# Editing a minibinder against adenosylcobinamide kinase

The target is adenosylcobinamide kinase from Eubacteriales, or possibly one domain of it: MILIIGGAYCGKENFAREYFSVHPVDCTPEEALNAPAILNLHEILWTILELGESTDAYIEQLIMQNPEAVILCDEIGMGVVPVDCLERLWREATGRACYELAKNAEKVIRVVCGIPVFLKD

The starting design is an 82-residue minibinder: SPMTTLDKRNALFLMKKYAKKFEGDARAELRKLAKEFIPAYHAGTEEGEKTMREIIAKQHDILKKNGGEEKHLAFLKKFIPN

Modelled complex:
């Protein structure tokens, strides 16, 4: 498993294409469970939270069913703390998701202004 | 056929995905459908299930008219009432 994080429009997708030779796609929650590269994990987590369901359970399922995935996720929580309760839950859920994925990932990369920073391996 | 929890997650996700992709009335309608879908899901009733299927039928029509992907159209069609 490979985890690639960074801000929106930071160059994560281009880095994944160039360095790992993958094509990240905008997956539904079901598609992500068997996709080789997932563009949009943070948006999947948002949908799960809107339905009041466990993001932790979904991430556990993702790790079990798709252990070889290249996962791209936006960093949620850079900047001002949101006033909306769901956005706060989303920041927390995304943080927990990335923490669990990083434990199972062989590489963790943060992309900053198109520049990769290898946080793990 | 019965809708699973995963089917409902997929349907809501697709409303938001295509709302970001489409413009004008199609975007506005998909955003409205997503807002209506959430309370229908939380109702946990047969009436809520019927409402979700009606929303999916409208979603399917919007995607078909505006160039939704064939795999997503086929997925949604499974849940449209006769």
């Amino acid at each position: 498993m490979i985890l690639i994080i960074g801000g929106a429009y930071c160059g994560k997708e281009n880095f994944a294409r160039e360095y790992f030779s993958v094509h990240p796609v905008d997956c539904t929650p079901e598609e992500a469970l068997n996709a080789p590269a997932i563009l949009n994990l943070h948006e999947i987590l948002w949908t799960i939270l809107e339905l009041g369901e466990s993001t932790d359970a979904y991430i556990e399922q993702l790790i079990m069913q798709n252990p070889e995935a290249v996962i791209l996720c936006d960093e949620i929580g850079m900047g001002v703390v949101p006033v909306d309760c769901l956005e706060r839950l989303w920041r927390e859920a995304t943080g927990r998701a990335c923490y669990e994925l990083a434990k199972n990932a062989e590489k963790v990369i943060r992309v900053v202004c198109g520049i990769p920073v290898f946080l793990k391996d | 056929s019965p809708m699973t929890t995963l089917d409902k997650r997929n349907a809501l996700f697709l409303m938001k995905k295509y709302a970001k992709k489409f413009e004008g009335d199609a975007r506005a309608e998909l955003r409205k459908l997503a807002k209506e879908f959430i309370p229908a899901y939380h109702a946990g009733t047969e009436e809520g299930e019927k409402t979700m299927r009606e929303i999916i039928a409208k979603q399917h029509d919007i995607l078909k008219k505006n160039g939704g992907e064939e795999k997503h159209l086929a997925f949604l069609k499974k849940f449209i009432p006769n």

The target's site combines a loop, D26 to P29, with helical residues including E30, E31, E43, I44, W46, T47, E50 and L51, plus E53 in another loop. It mixes nonpolar surface with acidic side chains. The binder meets it mainly through helix 1, with support from helices 2 and 4.

All structures and binding outcomes here are computed, not measured. Edits always refer to the binder, and each variant is compared with the running best, initially the starting design.

## L12V

Shortening L12 in helix 1 to valine is predicted to weaken binding sharply. Leucine touches the target's T47 and L51, whereas valine reaches only T47. The binder's H42 also loses its hydrogen bond to the target's E50 backbone. Valine's shorter reach and lower helix propensity may both matter.

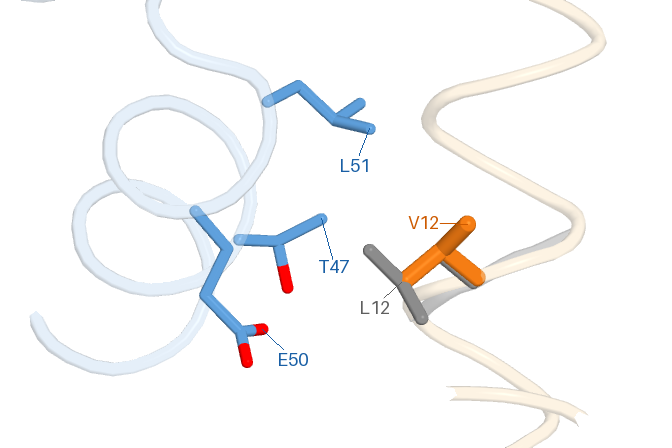
L12V beside the target's T47, E50 and L51, with the old side chain gray, the new one orange and target residues blue. Throughout, dashed lines are the polar contacts of just the one model drawn; the text goes by what most predictions agree on, which may be fewer bonds.

## K8R, R9F and N10L

The calculation strongly disfavors these neighboring helix 1 edits. Beforehand, K8 grazes the target's L51, R9 forms a salt bridge with its E53, and N10 hydrogen-bonds to its E30. The variant cannot be placed reliably, so lost polar pairing is only a possible explanation.

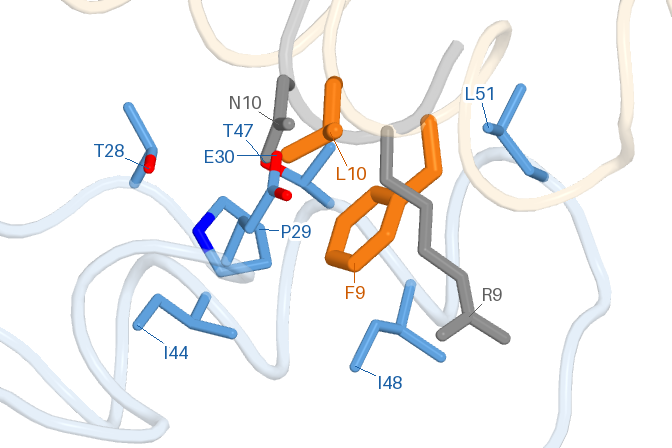
R9F and N10L with target residues including P29, E30 and L51.

## L12F

Phenylalanine at position 12 leaves predicted binding about the same. The ring keeps the target's T47 and L51 and adds E50. Elsewhere, contacts come and go, with the binder's K17 losing its salt bridge to the target's D26. Gains and losses may cancel, and leucine stays.

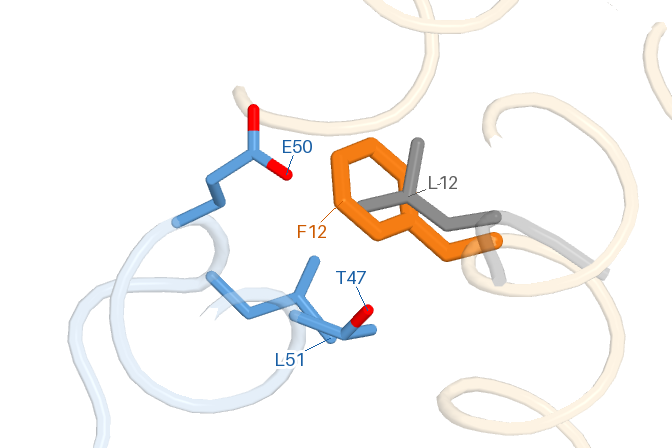
L12F beside the target's T47, E50 and L51.

## F13Y

F13Y is predicted to improve binding. In the middle of helix 1, phenylalanine already lies against the target's C27, T28, P29, E43, I44 and T47. Tyrosine preserves all of this and adds packing and a hydrogen bond with D26. Its hydroxyl seems to suit the polar edge of this patch. This variant becomes the running best.

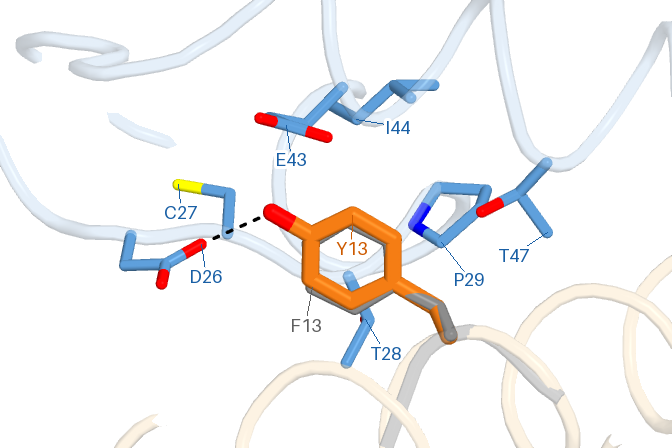
F13Y among the target's D26 to P29, E43, I44 and T47.

## Y13L, K17R and K20L

With these helix 1 edits, the modelled interaction gets much weaker. L13 retains only the target's T28, P29 and T47. R17 still touches D26 but lacks lysine's salt bridge, and L20 cannot replace K20's charge pairing with the target's E43. Any of these losses could contribute.

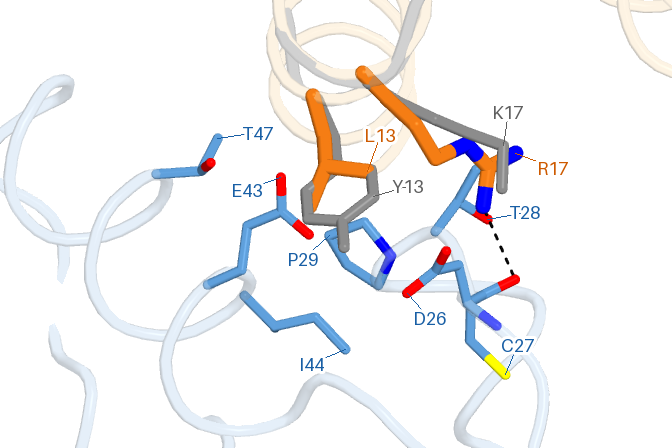
Y13L and K17R with target residues including D26, P29, E43 and T47.

## L12Y

The L12Y variant is predicted to bind worse. Tyrosine keeps leucine's contacts and adds a hydrogen bond to the target's E50. However, the binder's K16 stops packing against E50, and its H42 no longer packs against the target's L51. The new side chain may be unsettling its neighbors.

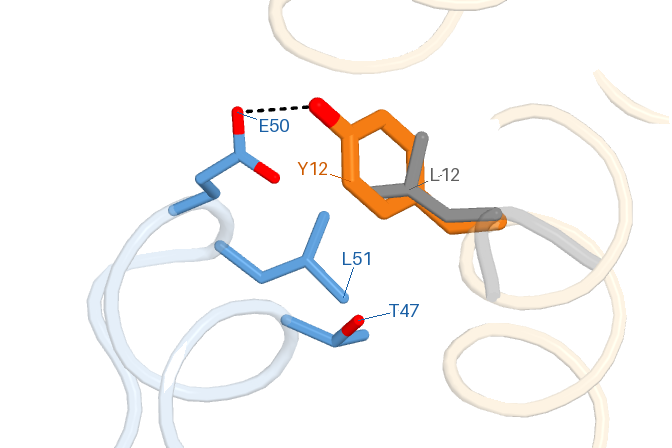
L12Y beside the target's T47, E50 and L51.

## T5K, N10K and K20R

Together, these helix 1 edits are predicted to strengthen binding. T5 only grazes the target's E53, and K5 finds no lasting partner. K10 gives up asparagine's hydrogen bonds to the target's T28 and E30, resting against T28 instead. R20 keeps the salt bridge to E43 and adds D26, as arginine's broad charged tip allows.

Meanwhile, the binder's R9 gains a salt bridge to the target's E30, and its D7 no longer sits close to that like charge. Extra positive charge plausibly suits this acidic site, though no edit can be credited alone. All three carry forward in the new running best.

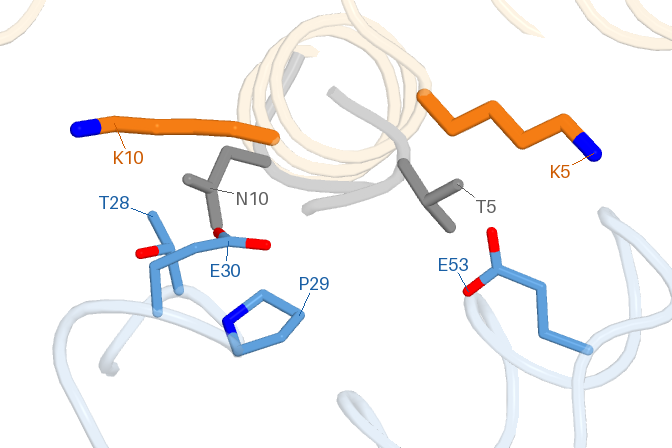
N10K and T5K with the target's T28, P29, E30 and E53.

## K16R, F22Y and Y41F

This combination makes little difference to predicted binding. R16 keeps the salt bridge to the target's E50 but loses lysine's packing on W46. Loop position 22 makes no steady contact either way. In helix 2, F41 still touches the target's L51 without tyrosine's hydrogen bond to E53, suggesting that bond is dispensable here. The edits are not kept.

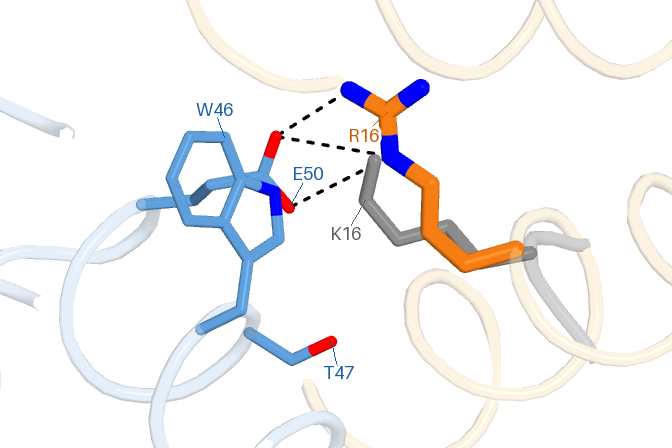
K16R beside the target's W46, T47 and E50.

## K10R, Y13H and K16R

This set is predicted to impair binding severely. R10 trades the target's T28 for a salt bridge with E30, and R16 again leaves W46. H13 gains a hydrogen bond to T47 but lacks those Y13 makes to the target's D26 and N40, and covers less surface. Since K16R was tolerated in the previous combination, the smaller ring is a reasonable suspect, though it is not isolated.

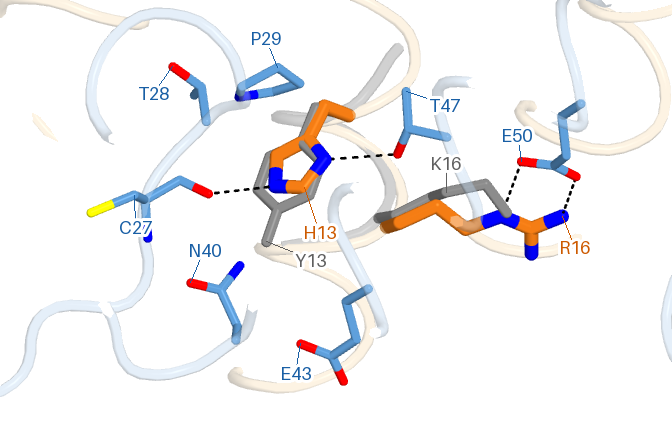
Y13H and K16R with target residues including C27, N40, T47 and E50.

## R9H, K17R and R20Y

The modelled interaction becomes far weaker with these edits. H9 still touches the target's P29 and L51 but loses arginine's salt bridges to E30 and E53. Y20 drops the bridges to D26 and E43. R17 picks up both of those acids, apparently without making up for the losses.

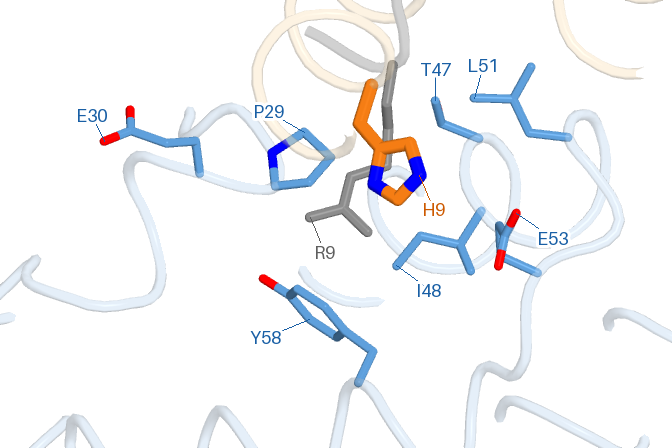
R9H with target residues including P29, E30, L51 and E53.

## K17R, R20E and I38L

This variant is predicted to bind much worse. In the running best, K17 hydrogen-bonds to the target's D26 backbone, R20 pairs with D26 and E43, and I38 in helix 2 touches E50. No trustworthy binding arrangement emerges after the edits. Repulsion between the binder's E20 and those acids is a plausible cause.

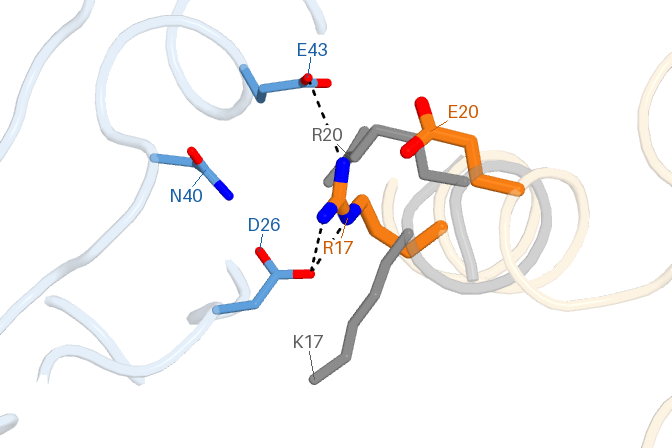
K17R and R20E with the target's D26, N40 and E43.

## R9E, K16R and Y41R

These edits are heavily disfavored by the calculation. Position 9 had paired with the target's E30 and E53, position 16 with E50, and position 41 had touched L51 and E53. The variant's placement is uncertain, so its contacts cannot be read, but glutamate at 9 would probably repel its former partners.

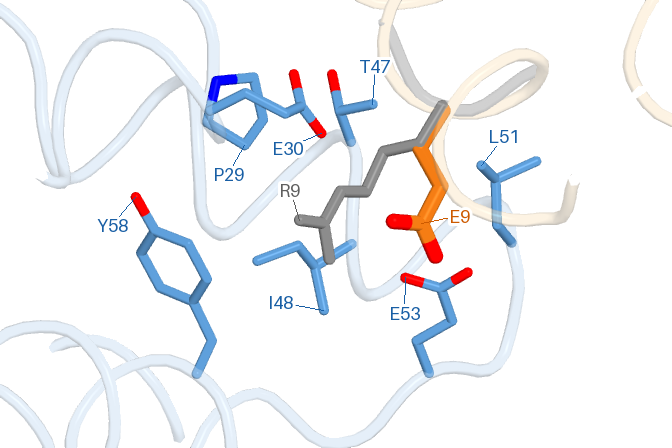
R9E, laid onto the earlier design's pose, with target residues including E30, L51 and E53.

## K10Q, Y13F and K16Y

A large weakening of binding is predicted here. Q10 gains a hydrogen bond to the target's T28. F13 preserves the ring's packing but loses the hydrogen bonds to D26, N40 and the C27 backbone. Y16 swaps the salt bridge with the target's E50 for a hydrogen bond. The result fits the earlier benefit of tyrosine at 13, though the lost positive charges could matter too.

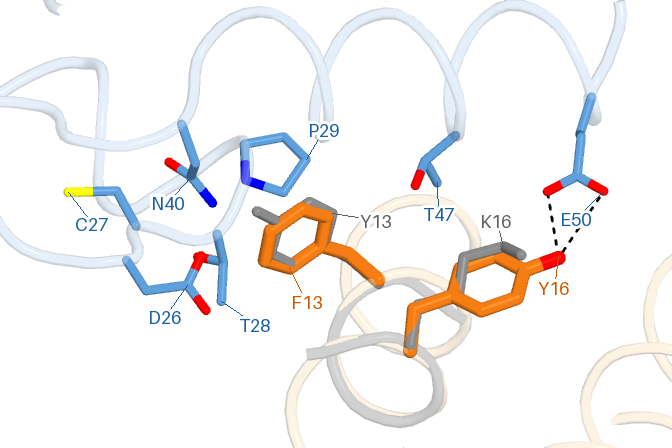
Y13F and K16Y with target residues including D26, C27, N40 and E50.

## L12Y

On the current running best, L12Y is predicted to weaken binding greatly. Tyrosine again hydrogen-bonds to the target's E50. The binder's K10 gains a salt bridge to E31, but its K16, R20 and I38 lose contacts with the target's W46, D26 and E50, respectively. Because phenylalanine was tolerated earlier, the hydroxyl may be harder to accommodate than the ring.

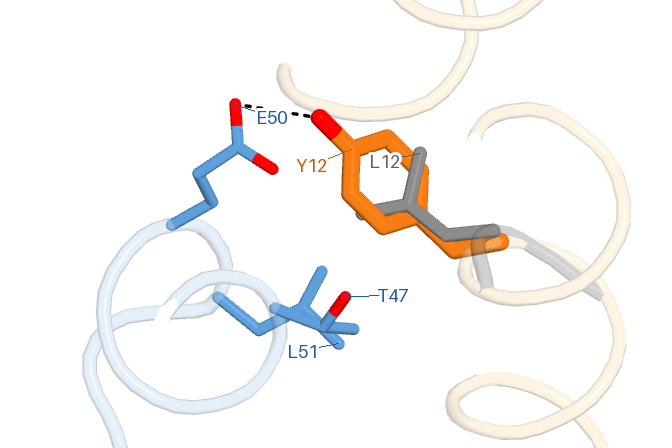
L12Y with the target's T47, E50 and L51.

## R9Y, Y13Q and Y41D

The calculation strongly disfavors this trio, and the binder settles into a different position. Y9 lies against the target's T28, P29, E30 and T47, without arginine's salt bridges. Q13 leaves tyrosine's patch for the target's L51, which position 41 no longer touches. The original arrangement seems to depend on some of the replaced side chains.

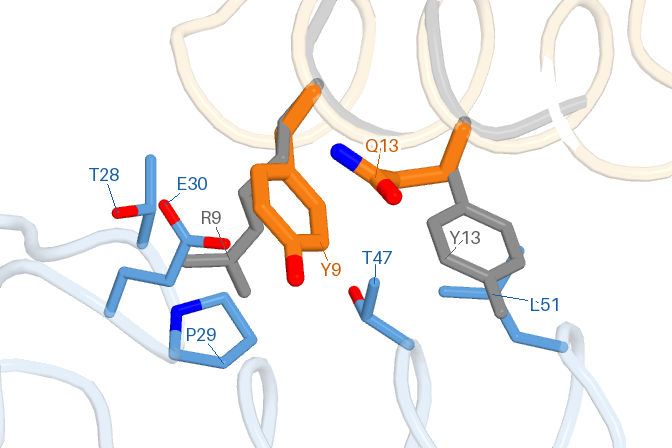
R9Y and Y13Q, with the old binder laid onto the new pose, near the target's T28, P29, E30, T47 and L51.

## R9I

R9I alone is predicted to impair binding. Isoleucine keeps the target's P29 and L51 and adds packing on I48 and E53, but cannot form arginine's salt bridges. The binder's K5 takes over pairing with E53, while its K16, K17 and R20 lose some packing. Nonpolar contact appears not to substitute for charge here.

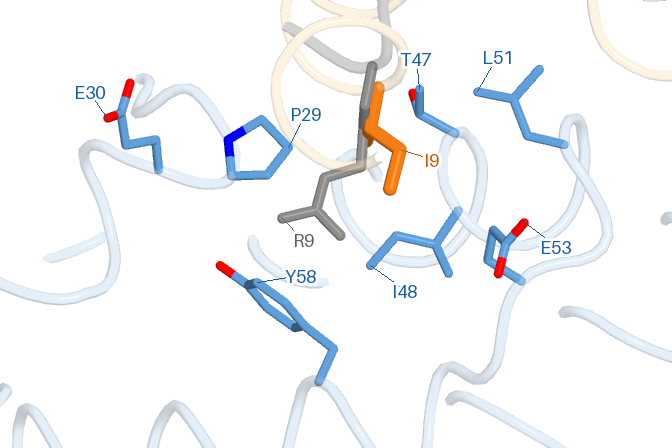
R9I with target residues including P29, E30, I48, L51 and E53.

## What this target wants

The best design overall carries T5K, N10K, F13Y and K20R: SPMTKLDKRKALYLMKKYARKFEGDARAELRKLAKEFIPAYHAGTEEGEKTMREIIAKQHDILKKNGGEEKHLAFLKKFIPN

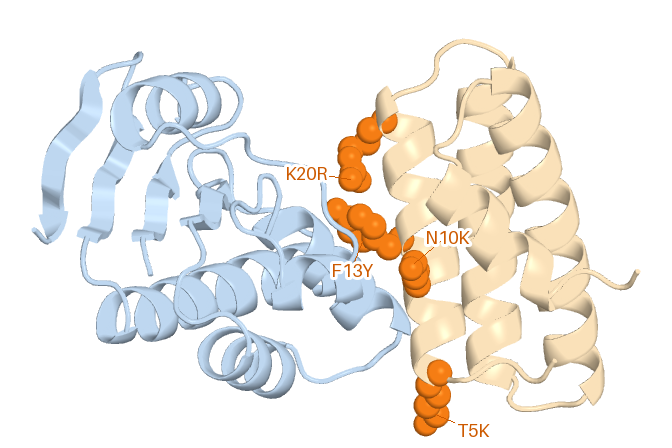
The final complex, with the target pale blue, the binder pale orange and side chains that differ from the start as orange spheres.

This design is predicted to bind better than the start, and its modelled interface is confident.

The predictions favor tyrosine at binder position 13, covering the patch around the target's P29 and T47 while hydrogen-bonding at its edge. At 12 they favor leucine against T47 and L51, and tolerate phenylalanine. Around this core they favor long, positive side chains: R9 for the target's E30 and E53, a basic residue at 16 for E50, and R20 for D26 and E43. Only position 9 of these was tested alone.

Support comes from the binder's K17 at the target's D26, an aromatic at 41 and H42 against L51, and the unedited K71 and H72 at E31.

The calculations argue against valine or tyrosine at 12 and removing the charge at 9. Combinations that shrink the side chain at 13, or put an acid at 9 or 20, also fare poorly. An added hydrogen bond may not pay if it disturbs neighboring contacts.